# Changing an antibody against a polymerase beta nucleotidyltransferase domain

The target is a polymerase beta nucleotidyltransferase domain-containing protein from Bacillota.

Target sequence: MIPFIEEIEDIKNQLIKLYNPSKIILFGSCAKGIAKKDSDIDLCVIGDYDNKKNRLMDMLINIESYRDIDFILYRETEWIKYIQDTATFASLINREGVVLYG

Starting antibody Fv, numbered sequentially along each chain: VH: QVQLQQSGPRLVRPSQTLSLTCAISGDSLKRIRFIISWIRQSPSRGLEWLGRTDLHNPEDNEYAVSVKSRITVNPDTSRNQFTLQLNSVTPEDTALYYCARDKEVGKAVVLVYWGQGTLVTVSS VL: QSALTQPASVSGSPGQSITISCTGTSSDSGLIDTLTWYQQHPDKAPKVLLYYVDNRISGVSSRFSGSKSGNTASLTISGLQAEDQADYHCSSTTSNFRIVFGGGTKLTVL

Predicted complex (target, then binder):
């Protein structure tokens, strides 16, 4: 069972509105169903951007939430390439995460 | 969109307590961490940060050393507002007082949007 | 006095590039790392432009850019326009999320 589902859905809707990503994947303890009360929400966001650092900082500024969020960001081309290699973190997210959008 | 609406101008006598409000409008605030900073501005001092308080965890606050003995900020979640009180005012407390949405980004605070300001004059 | 020092005024002509400096004290060299810039037009509240030295807020023109060297952060405005005439304030975050502001810089567009 995914914890904090109402908050996670709200965060998803904000991301779609602001950044128009191609895919959003929940991973980490929330996706595994072992989250604690104070656990972060771990989200992988796939989409286009000019500069990764700038996009991540903009997301931290503009996304509102009660819980802390850890974002991992990939371009679509990076995502496709990395999930083909079973040793990458992206392939782990793809295999074990919960697709929220896309 | 969240907006900050501040109380109107104040004329206060020296030694009295200044009381200002900052009301938050917009989407539900019960579902987010919401911190407000207070800042004042005068010709002689420029911008001066006064303190910060979380709407939902008011014990987690911080005040500037220069005013710490005289200042209190009280959140009211039922009205979605903050009340600043500054005791024992002097003419040096005359300033335009702002509240601002305080966002923590790593080690930094960014004041991402500000209220319109409240002009406060301390005079006998 | 403020831990951040700005020039009182800077001027430039339309189309020029200008730079506004914000210098921290040598005793707190980490102060510049969280440097944030605000623009304030007359009778208006400040508006954030940049944070963490060079991260532009969404919607802010790319004519505004930031940099740092040593204990000084700089705001650069390229292609200066009349609308850029305003006060510019730098700020930094200190321990326990306290904020310190510079004295402000009045930019005049000639």
């Amino acid at each position: 069972m995914i914890p904090f589902i109402e908050e996670i859905e709200d965060i998803k809707n904000q991301l779609i509105k602001l950044y128009n990503p191609s895919k959003i994947i929940l991973f980490g303890s929330c996706a595994k169903g072992i989250a604690k009360k104070d656990s972060d929400i771990d989200l992988c966001v796939i989409g286009d951007y000019d500069n990764k650092k700038n996009r991540l900082m903009d997301m931290l500024i503009n996304i509102e939430s009660y819980r802390d969020i850890d974002f991992i960001l990939y371009r679509e081309t990076e995502w496709i390439k990395y999930i083909q290699d079973t040793a990458t973190f992206a392939s782990l997210i793809n295999r074990e995460g919960v697709v929220l959008y896309g | 969109q969240v907006q900050l609406q501040q109380s109107g101008p104040r004329l206060v006598r020296p030694s009295q307590t200044l009381s200002l409000t900052c009301a938050i409008s917009g989407d539900s605030l019960k579902r987010i961490r919401f911190i407000i900073s207070w800042i004042r501005q005068s010709p002689s001092r420029g911008l001066e940060w006064l303190g910060r308080t979380d709407l939902h965890n008011p014990e987690d606050n911080e005040y500037a050393v220069s005013v710490k003995s005289r200042i209190t900020v009280n959140p009211d979640t039922s009205r979605n507002q903050f009340t600043l009180q500054l005791n024992s005012v002097t003419p040096e407390d005359t300033a335009l007082y702002y509240c601002a949405r305080d966002k923590e980004v790593g080690k930094a605070v960014v004041l991402v949007y500000w209220g319109q300001g409240t002009l406060v004059t301390v005079s006998s | 006095q403020s831990a951040l020092t700005q020039p009182a005024s800077v001027s430039g002509s339309p189309g020029q590039s200008i730079t506004i400096s914000c210098t921290g004290t040598s005793s707190d060299s980490g102060l510049i790392d969280t440097l944030t810039w605000y623009q304030q037009h007359p009778d208006k509240a400040p508006k954030v432009l940049l944070y963490y030295v060079d991260n532009r807020i969404s919607g802010v023109s790319s004519r505004f850019s930031g940099s740092k060297s040593g204990n000084t952060a700089s705001l650069t405005i390229s292609g200066l326009q009349a609308e850029d005439q305003a006060d510019y304030h730098c700020s930094s975050t200190t321990s326990n999320f306290r904020i310190v502001f510079g004295g402000g810089t009045k930019l005049t567009v000639l």

All structures and outcomes here come from comparing computed models, and none is measured.

## Variant 1

Does heavy-chain I32K leave the modelled target more firmly bound?

Prediction: No, far less firmly. In CDR-H1, the first heavy-chain binding loop, I32 rests against target E64 and S65. Lysine might seem a good partner for that glutamate, but the variant has no reliable pose, suggesting that compact packing matters more than charge here. The starting antibody remains the working design.

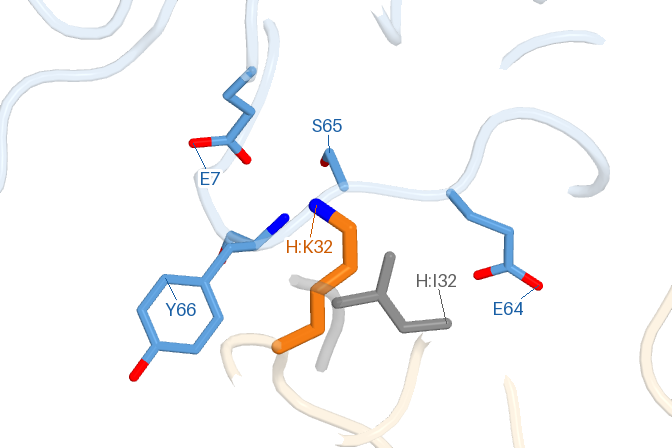
Heavy-chain I32K, overlaid on the earlier pose near target E7, E64, S65 and Y66, with the old side chain gray, the new one orange and target residues blue. Throughout, dashed lines are the polar contacts of just the one model drawn; the description keeps to bonds found in a majority of the models.

## Variant 2

Is the interaction likely to be reinforced by heavy-chain K103T with light-chain N55D?

Prediction: No, likely greatly undermined. In CDR-H3, K103 forms a salt bridge with target E64 and hydrogen bonds to the backbone of I61 and I63, while light-chain N55 touches target M57. Threonine lacks lysine's reach and charge, and aspartate brings charge toward a hydrophobic residue. Either could explain why the pose becomes uncertain.

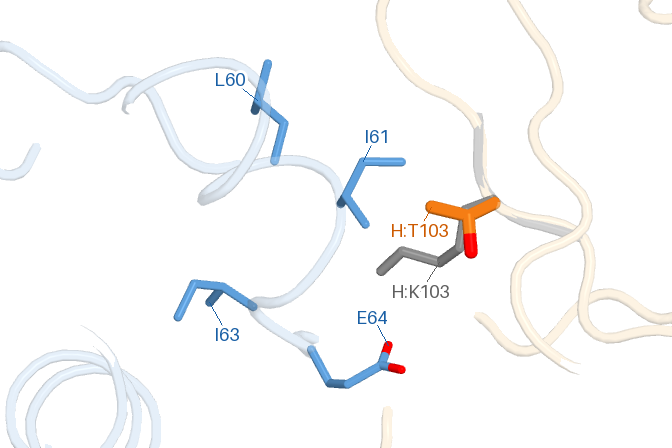
Heavy-chain K103T, overlaid on the earlier pose near target L60, I61, I63 and E64.

## Variant 3

Is complex formation favoured or disfavoured by heavy-chain V105S?

Prediction: Strongly disfavoured. V105 sits against target M57, L60 and I61, a hydrophobic patch on a helix. With serine, no dependable pose emerges, probably because a small polar side chain covers this patch poorly.

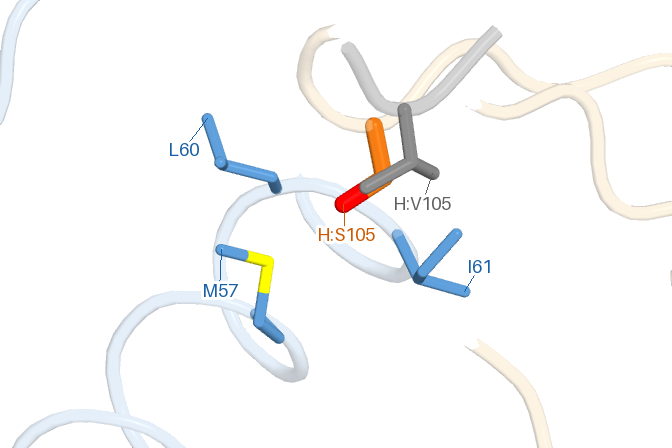
Heavy-chain V105S beside target M57, L60 and I61.

## Variant 4

Does heavy-chain I32R/V105I weaken or strengthen predicted binding?

Prediction: It weakens it. The original residues meet target E64, S65 and the hydrophobic patch, whereas the variant cannot be placed with confidence. Arginine may share lysine's difficulty at position 32, or isoleucine may crowd the patch.

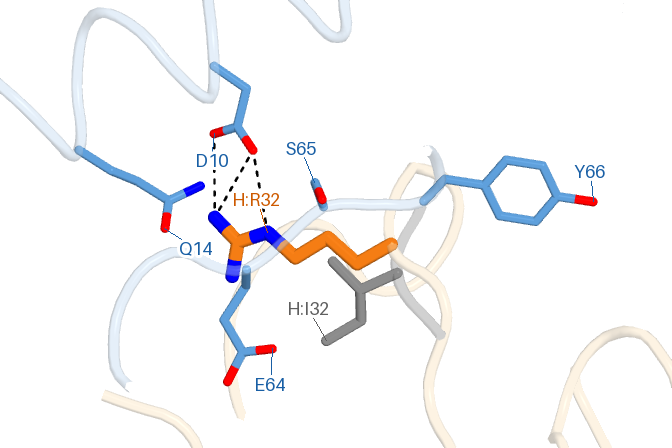
Heavy-chain I32R near target D10, Q14, E64, S65 and Y66.

## Variant 5

Does heavy-chain G106L cost us anything in predicted binding?

Prediction: No, it gains binding. This CDR-H3 glycine has no lasting target contact, but leucine reaches target M57 and L60. It probably buries more of the greasy surface that heavy-chain V105 already touches. G106L joins the working design.

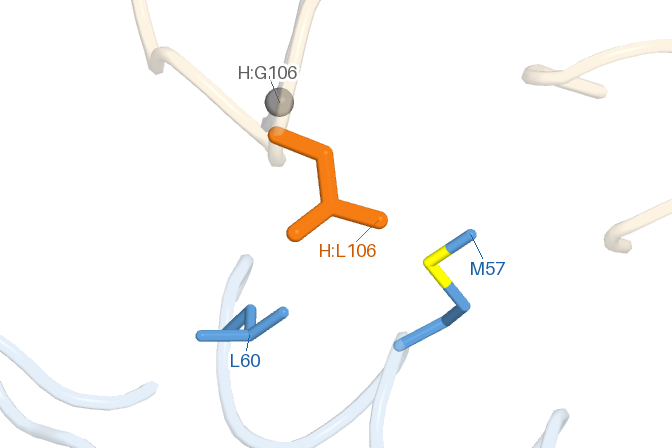
Heavy-chain G106L beside target M57 and L60.

## Variant 6

Is the modelled target held more firmly with heavy-chain I32N and light-chain S58D?

Prediction: No, far less firmly. Asparagine still meets target E64 and S65, but neighbouring heavy-chain R31 loses its backbone hydrogen bond to target Y66. The new light-chain aspartate also puts negative charge beside target D58, which serine only grazes. The lost bond and charge repulsion could both contribute.

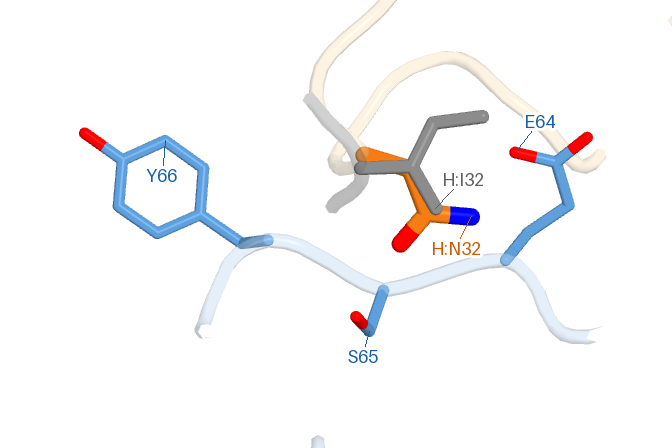
Heavy-chain I32N beside target E64, S65 and Y66.

## Variant 7

Are heavy-chain I32P and light-chain Y52L likely to reinforce the interaction?

Prediction: No, they likely undermine it severely. Light-chain Y52, in CDR-L2, lies against target M57, and heavy-chain I32 against target E64 and S65. The variant finds no convincing pose. Proline may distort its loop, or leucine may be a poor substitute for the aromatic ring.

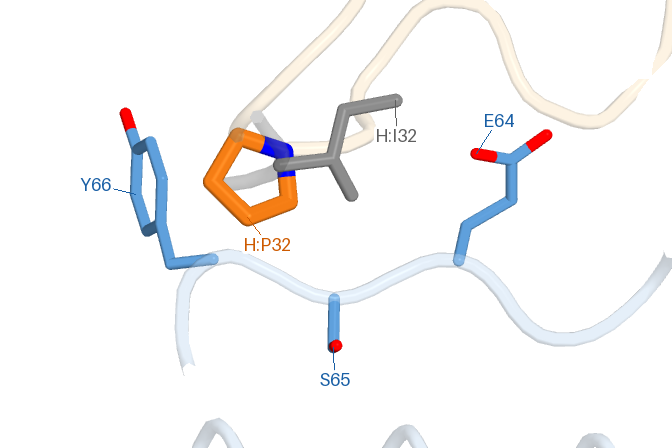
Heavy-chain I32P near target E64, S65 and Y66.

## Variant 8

Does heavy-chain K103F/L106Y favour or disfavour complex formation?

Prediction: It strongly disfavours it. Phenylalanine cannot reproduce lysine's bonds to target E64 and the I63 backbone, and tyrosine may be too bulky for leucine's place against target M57 and L60. The resulting pose is uncertain, and neither change can be singled out.

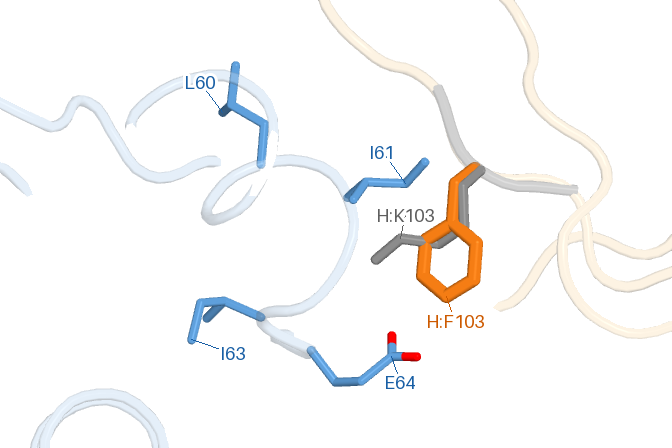
Heavy-chain K103F, overlaid on the earlier pose near target L60, I61, I63 and E64.

## Variant 9

Does heavy-chain K30D strengthen or weaken modelled binding?

Prediction: Neither; it's about steady. Neither residue keeps contact with the target from this CDR-H1 position, which probably explains why reversing the charge matters so little. The working design keeps K30.

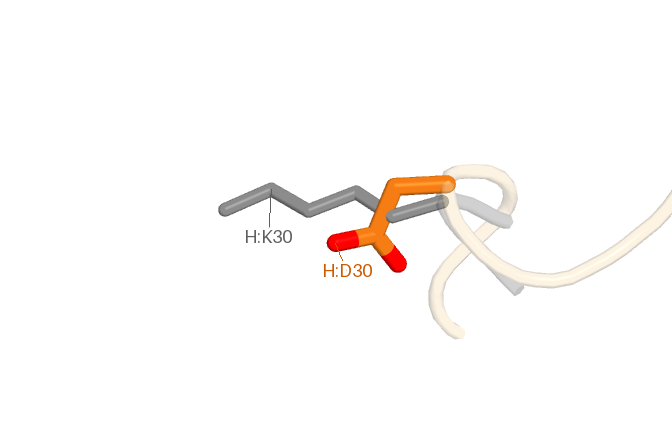
Heavy-chain K30D, with no target residue close enough to draw.

## Variant 10

Does pairing heavy-chain R31T with light-chain I57P cost any predicted binding?

Prediction: No real cost; binding holds. Threonine gives up arginine's salt bridge to target E6 and backbone hydrogen bond to Y66, while proline loses a faint touch on target I61. Heavy-chain K103 gains a hydrogen bond to that residue's backbone, perhaps compensating. Neither change is kept.

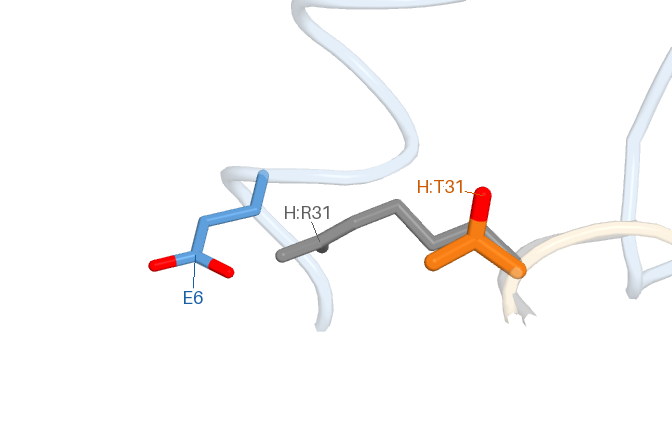
Heavy-chain R31T near target E6.

## Variant 11

Does heavy-chain K103Y give a firmer predicted hold on the target?

Prediction: No, a much looser one. Lysine lies along target I61, hydrogen bonds to the I63 backbone and pairs with E64. Tyrosine alone is enough to leave the pose unresolved, suggesting that this site needs a flexible chain with a positive tip.

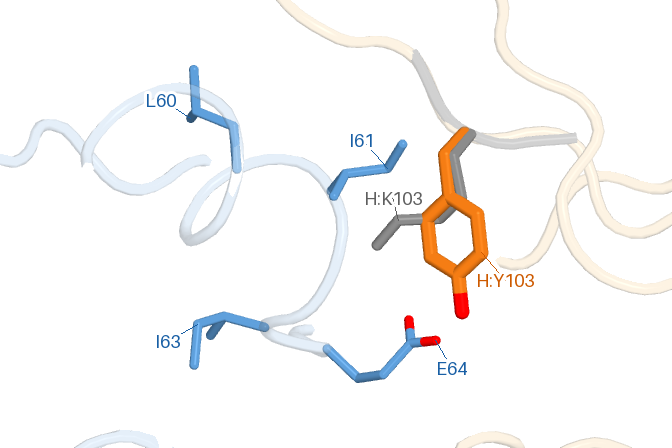
Heavy-chain K103Y, overlaid on the earlier pose near target L60, I61, I63 and E64.

## Variant 12

Is heavy-chain R31F with light-chain N55F likely to reinforce the interaction?

Prediction: Yes, likely reinforced. Heavy-chain F31 trades the salt bridge to target E6 for packing against E6 and E7, keeping the backbone bond to Y66. Light-chain F55 extends its position's contact from target M57 to K53 and N54 as well.

The broader packing appears to outweigh two further losses: heavy-chain I32's contact with target S65, and light-chain D54's salt bridge to target K53. Both changes enter the working design, with their separate contributions unknown.

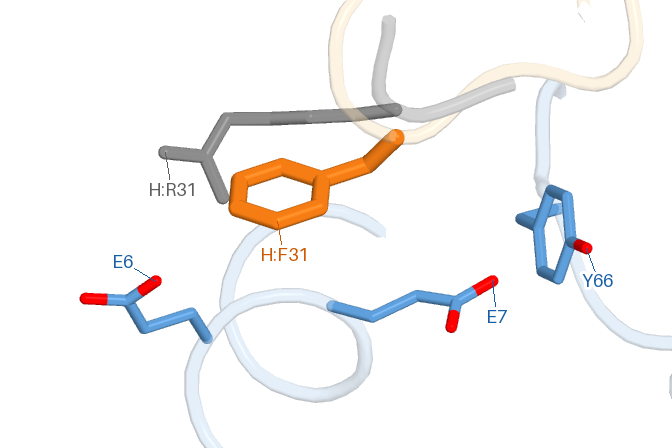
Heavy-chain R31F beside target E6, E7 and Y66.

## Variant 13

Is complex formation favoured or disfavoured by light-chain Y51K?

Prediction: Strongly disfavoured. Although a framework residue, Y51 covers target M57 and I61 and hydrogen bonds to the M57 backbone. Lysine makes no stable contact, and heavy-chain V110 also loses target I61. A charged chain seems ill suited to this hydrophobic surface.

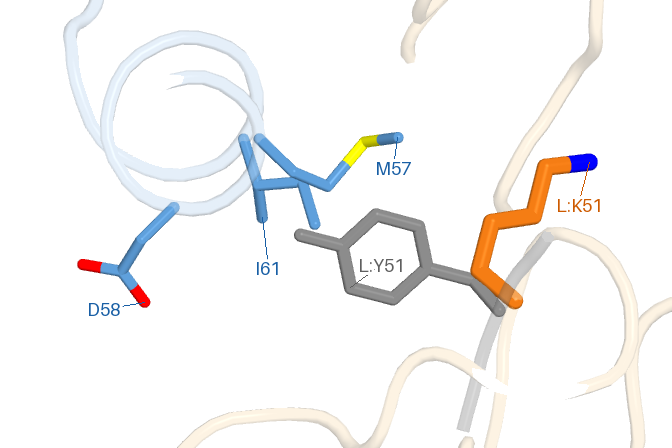
Light-chain Y51K near target M57, D58 and I61.

## Variant 14

Does light-chain Y51V weaken or strengthen predicted binding?

Prediction: It weakens it greatly. Valine only brushes target M57 and I61, and heavy-chain V110 and V112 both lose I61. Light-chain F55 exchanges target K53 for D58 and I61. Hydrophobicity alone appears insufficient without tyrosine's reach and hydrogen bond.

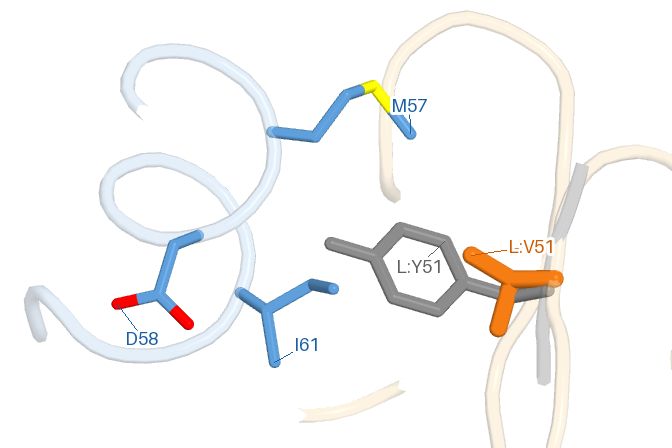
Light-chain Y51V near target M57, D58 and I61.

## Variant 15

Do heavy-chain D102G and light-chain D33S cost us any modelled binding?

Prediction: No, binding roughly holds. These CDR-H3 and CDR-L1 positions make no steady target contact before or after. Elsewhere, heavy-chain F31 picks up target D10 and takes over the backbone bond to target S65 from heavy-chain R33. The working design stays unchanged.

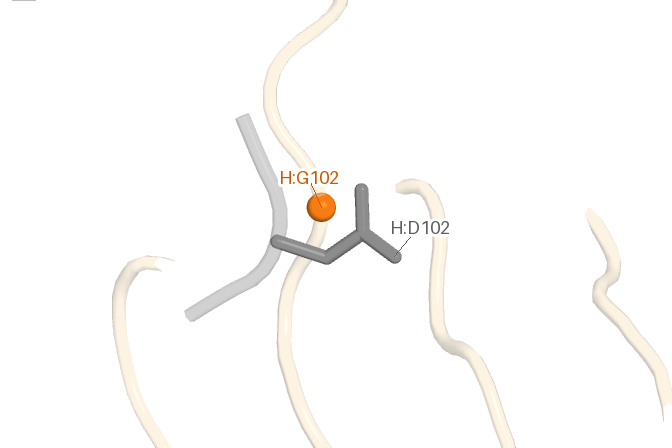
Heavy-chain D102G, with no target residue close enough to draw.

## Variant 16

Do heavy-chain R33M and light-chain Y51V leave the modelled target more firmly bound?

Prediction: No, far less firmly. Methionine preserves the backbone bond to target S65 and adds packing against Y66. Heavy-chain F31 also gains target D10, and light-chain I57 gains target I61. However, valine again hardly reaches the helix, and heavy-chain V110 and V112 lose I61. Since Y51V is so damaging alone, it is the likely cause.

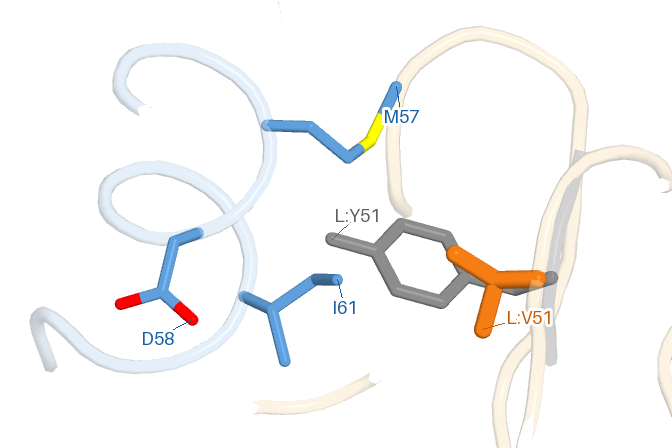
Light-chain Y51V near target M57, D58 and I61.

## Variant 17

Is the interaction likely to be reinforced by heavy-chain V112L?

Prediction: No, likely left about as is. Both side chains meet target I61 from CDR-H3, so the extra carbon seems to add little. Heavy-chain F31 gains target D10, while heavy-chain K103 stops packing against target I61. The working design keeps valine.

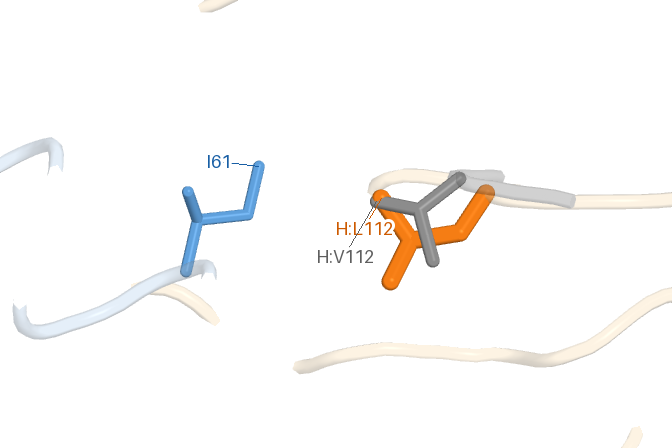
Heavy-chain V112L beside target I61.

## Variant 18

Does heavy-chain F31S/V112L favour or disfavour complex formation?

Prediction: Neither; formation is essentially unaffected. Serine loses the ring's packing against target E6 and E7, along with the backbone bond to Y66. Leucine still touches target I61, and heavy-chain I32 regains target S65. Because V112L alone is neutral, F31 looks dispensable, hinting that light-chain F55 matters more in variant 12. Neither change is kept.

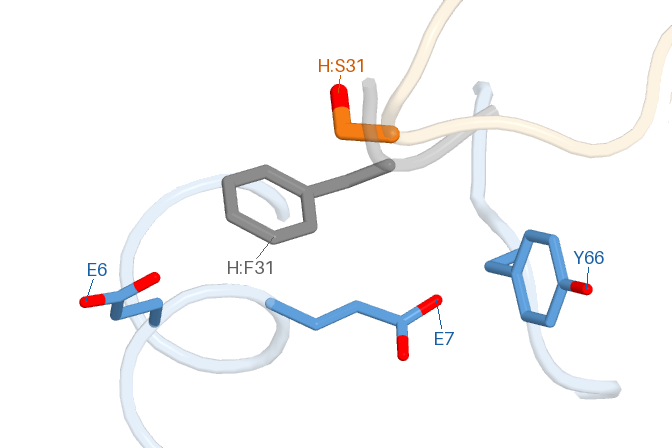
Heavy-chain F31S near target E6, E7 and Y66.

## What this target wants

The best design combines heavy-chain R31F/G106L with light-chain N55F and is predicted to bind far better than the starting antibody.

Final sequence: VH: QVQLQQSGPRLVRPSQTLSLTCAISGDSLKFIRFIISWIRQSPSRGLEWLGRTDLHNPEDNEYAVSVKSRITVNPDTSRNQFTLQLNSVTPEDTALYYCARDKEVLKAVVLVYWGQGTLVTVSS VL: QSALTQPASVSGSPGQSITISCTGTSSDSGLIDTLTWYQQHPDKAPKVLLYYVDFRISGVSSRFSGSKSGNTASLTISGLQAEDQADYHCSSTTSNFRIVFGGGTKLTVL

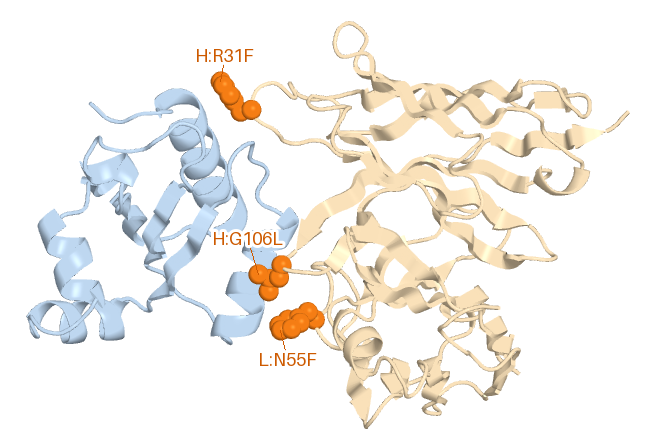
The final complex, with the target pale blue, the binder pale orange and side chains that differ from the start as orange spheres.

The predictions favour broad hydrophobic coverage of target M57, L60 and I61. Heavy-chain V105, L106, V110 and V112 supply aliphatic side chains, while light-chain Y51, Y52 and F55 supply rings, with Y51 adding a hydrogen bond.

At the adjoining target loop, they favour positive charge beside E64, from heavy-chain R101 and K103, and a branched hydrophobic residue at heavy-chain 32. Every variant replacing I32 or K103 fares worse. Heavy-chain positions 31 and 33 add backbone hydrogen bonds, though 31 accepts varied side chains.

The models argue against a small polar residue at heavy-chain 105, losing the charge at heavy-chain 103, and a short or charged replacement for light-chain Y51. More tentatively, they discourage placing an acidic residue beside target D58.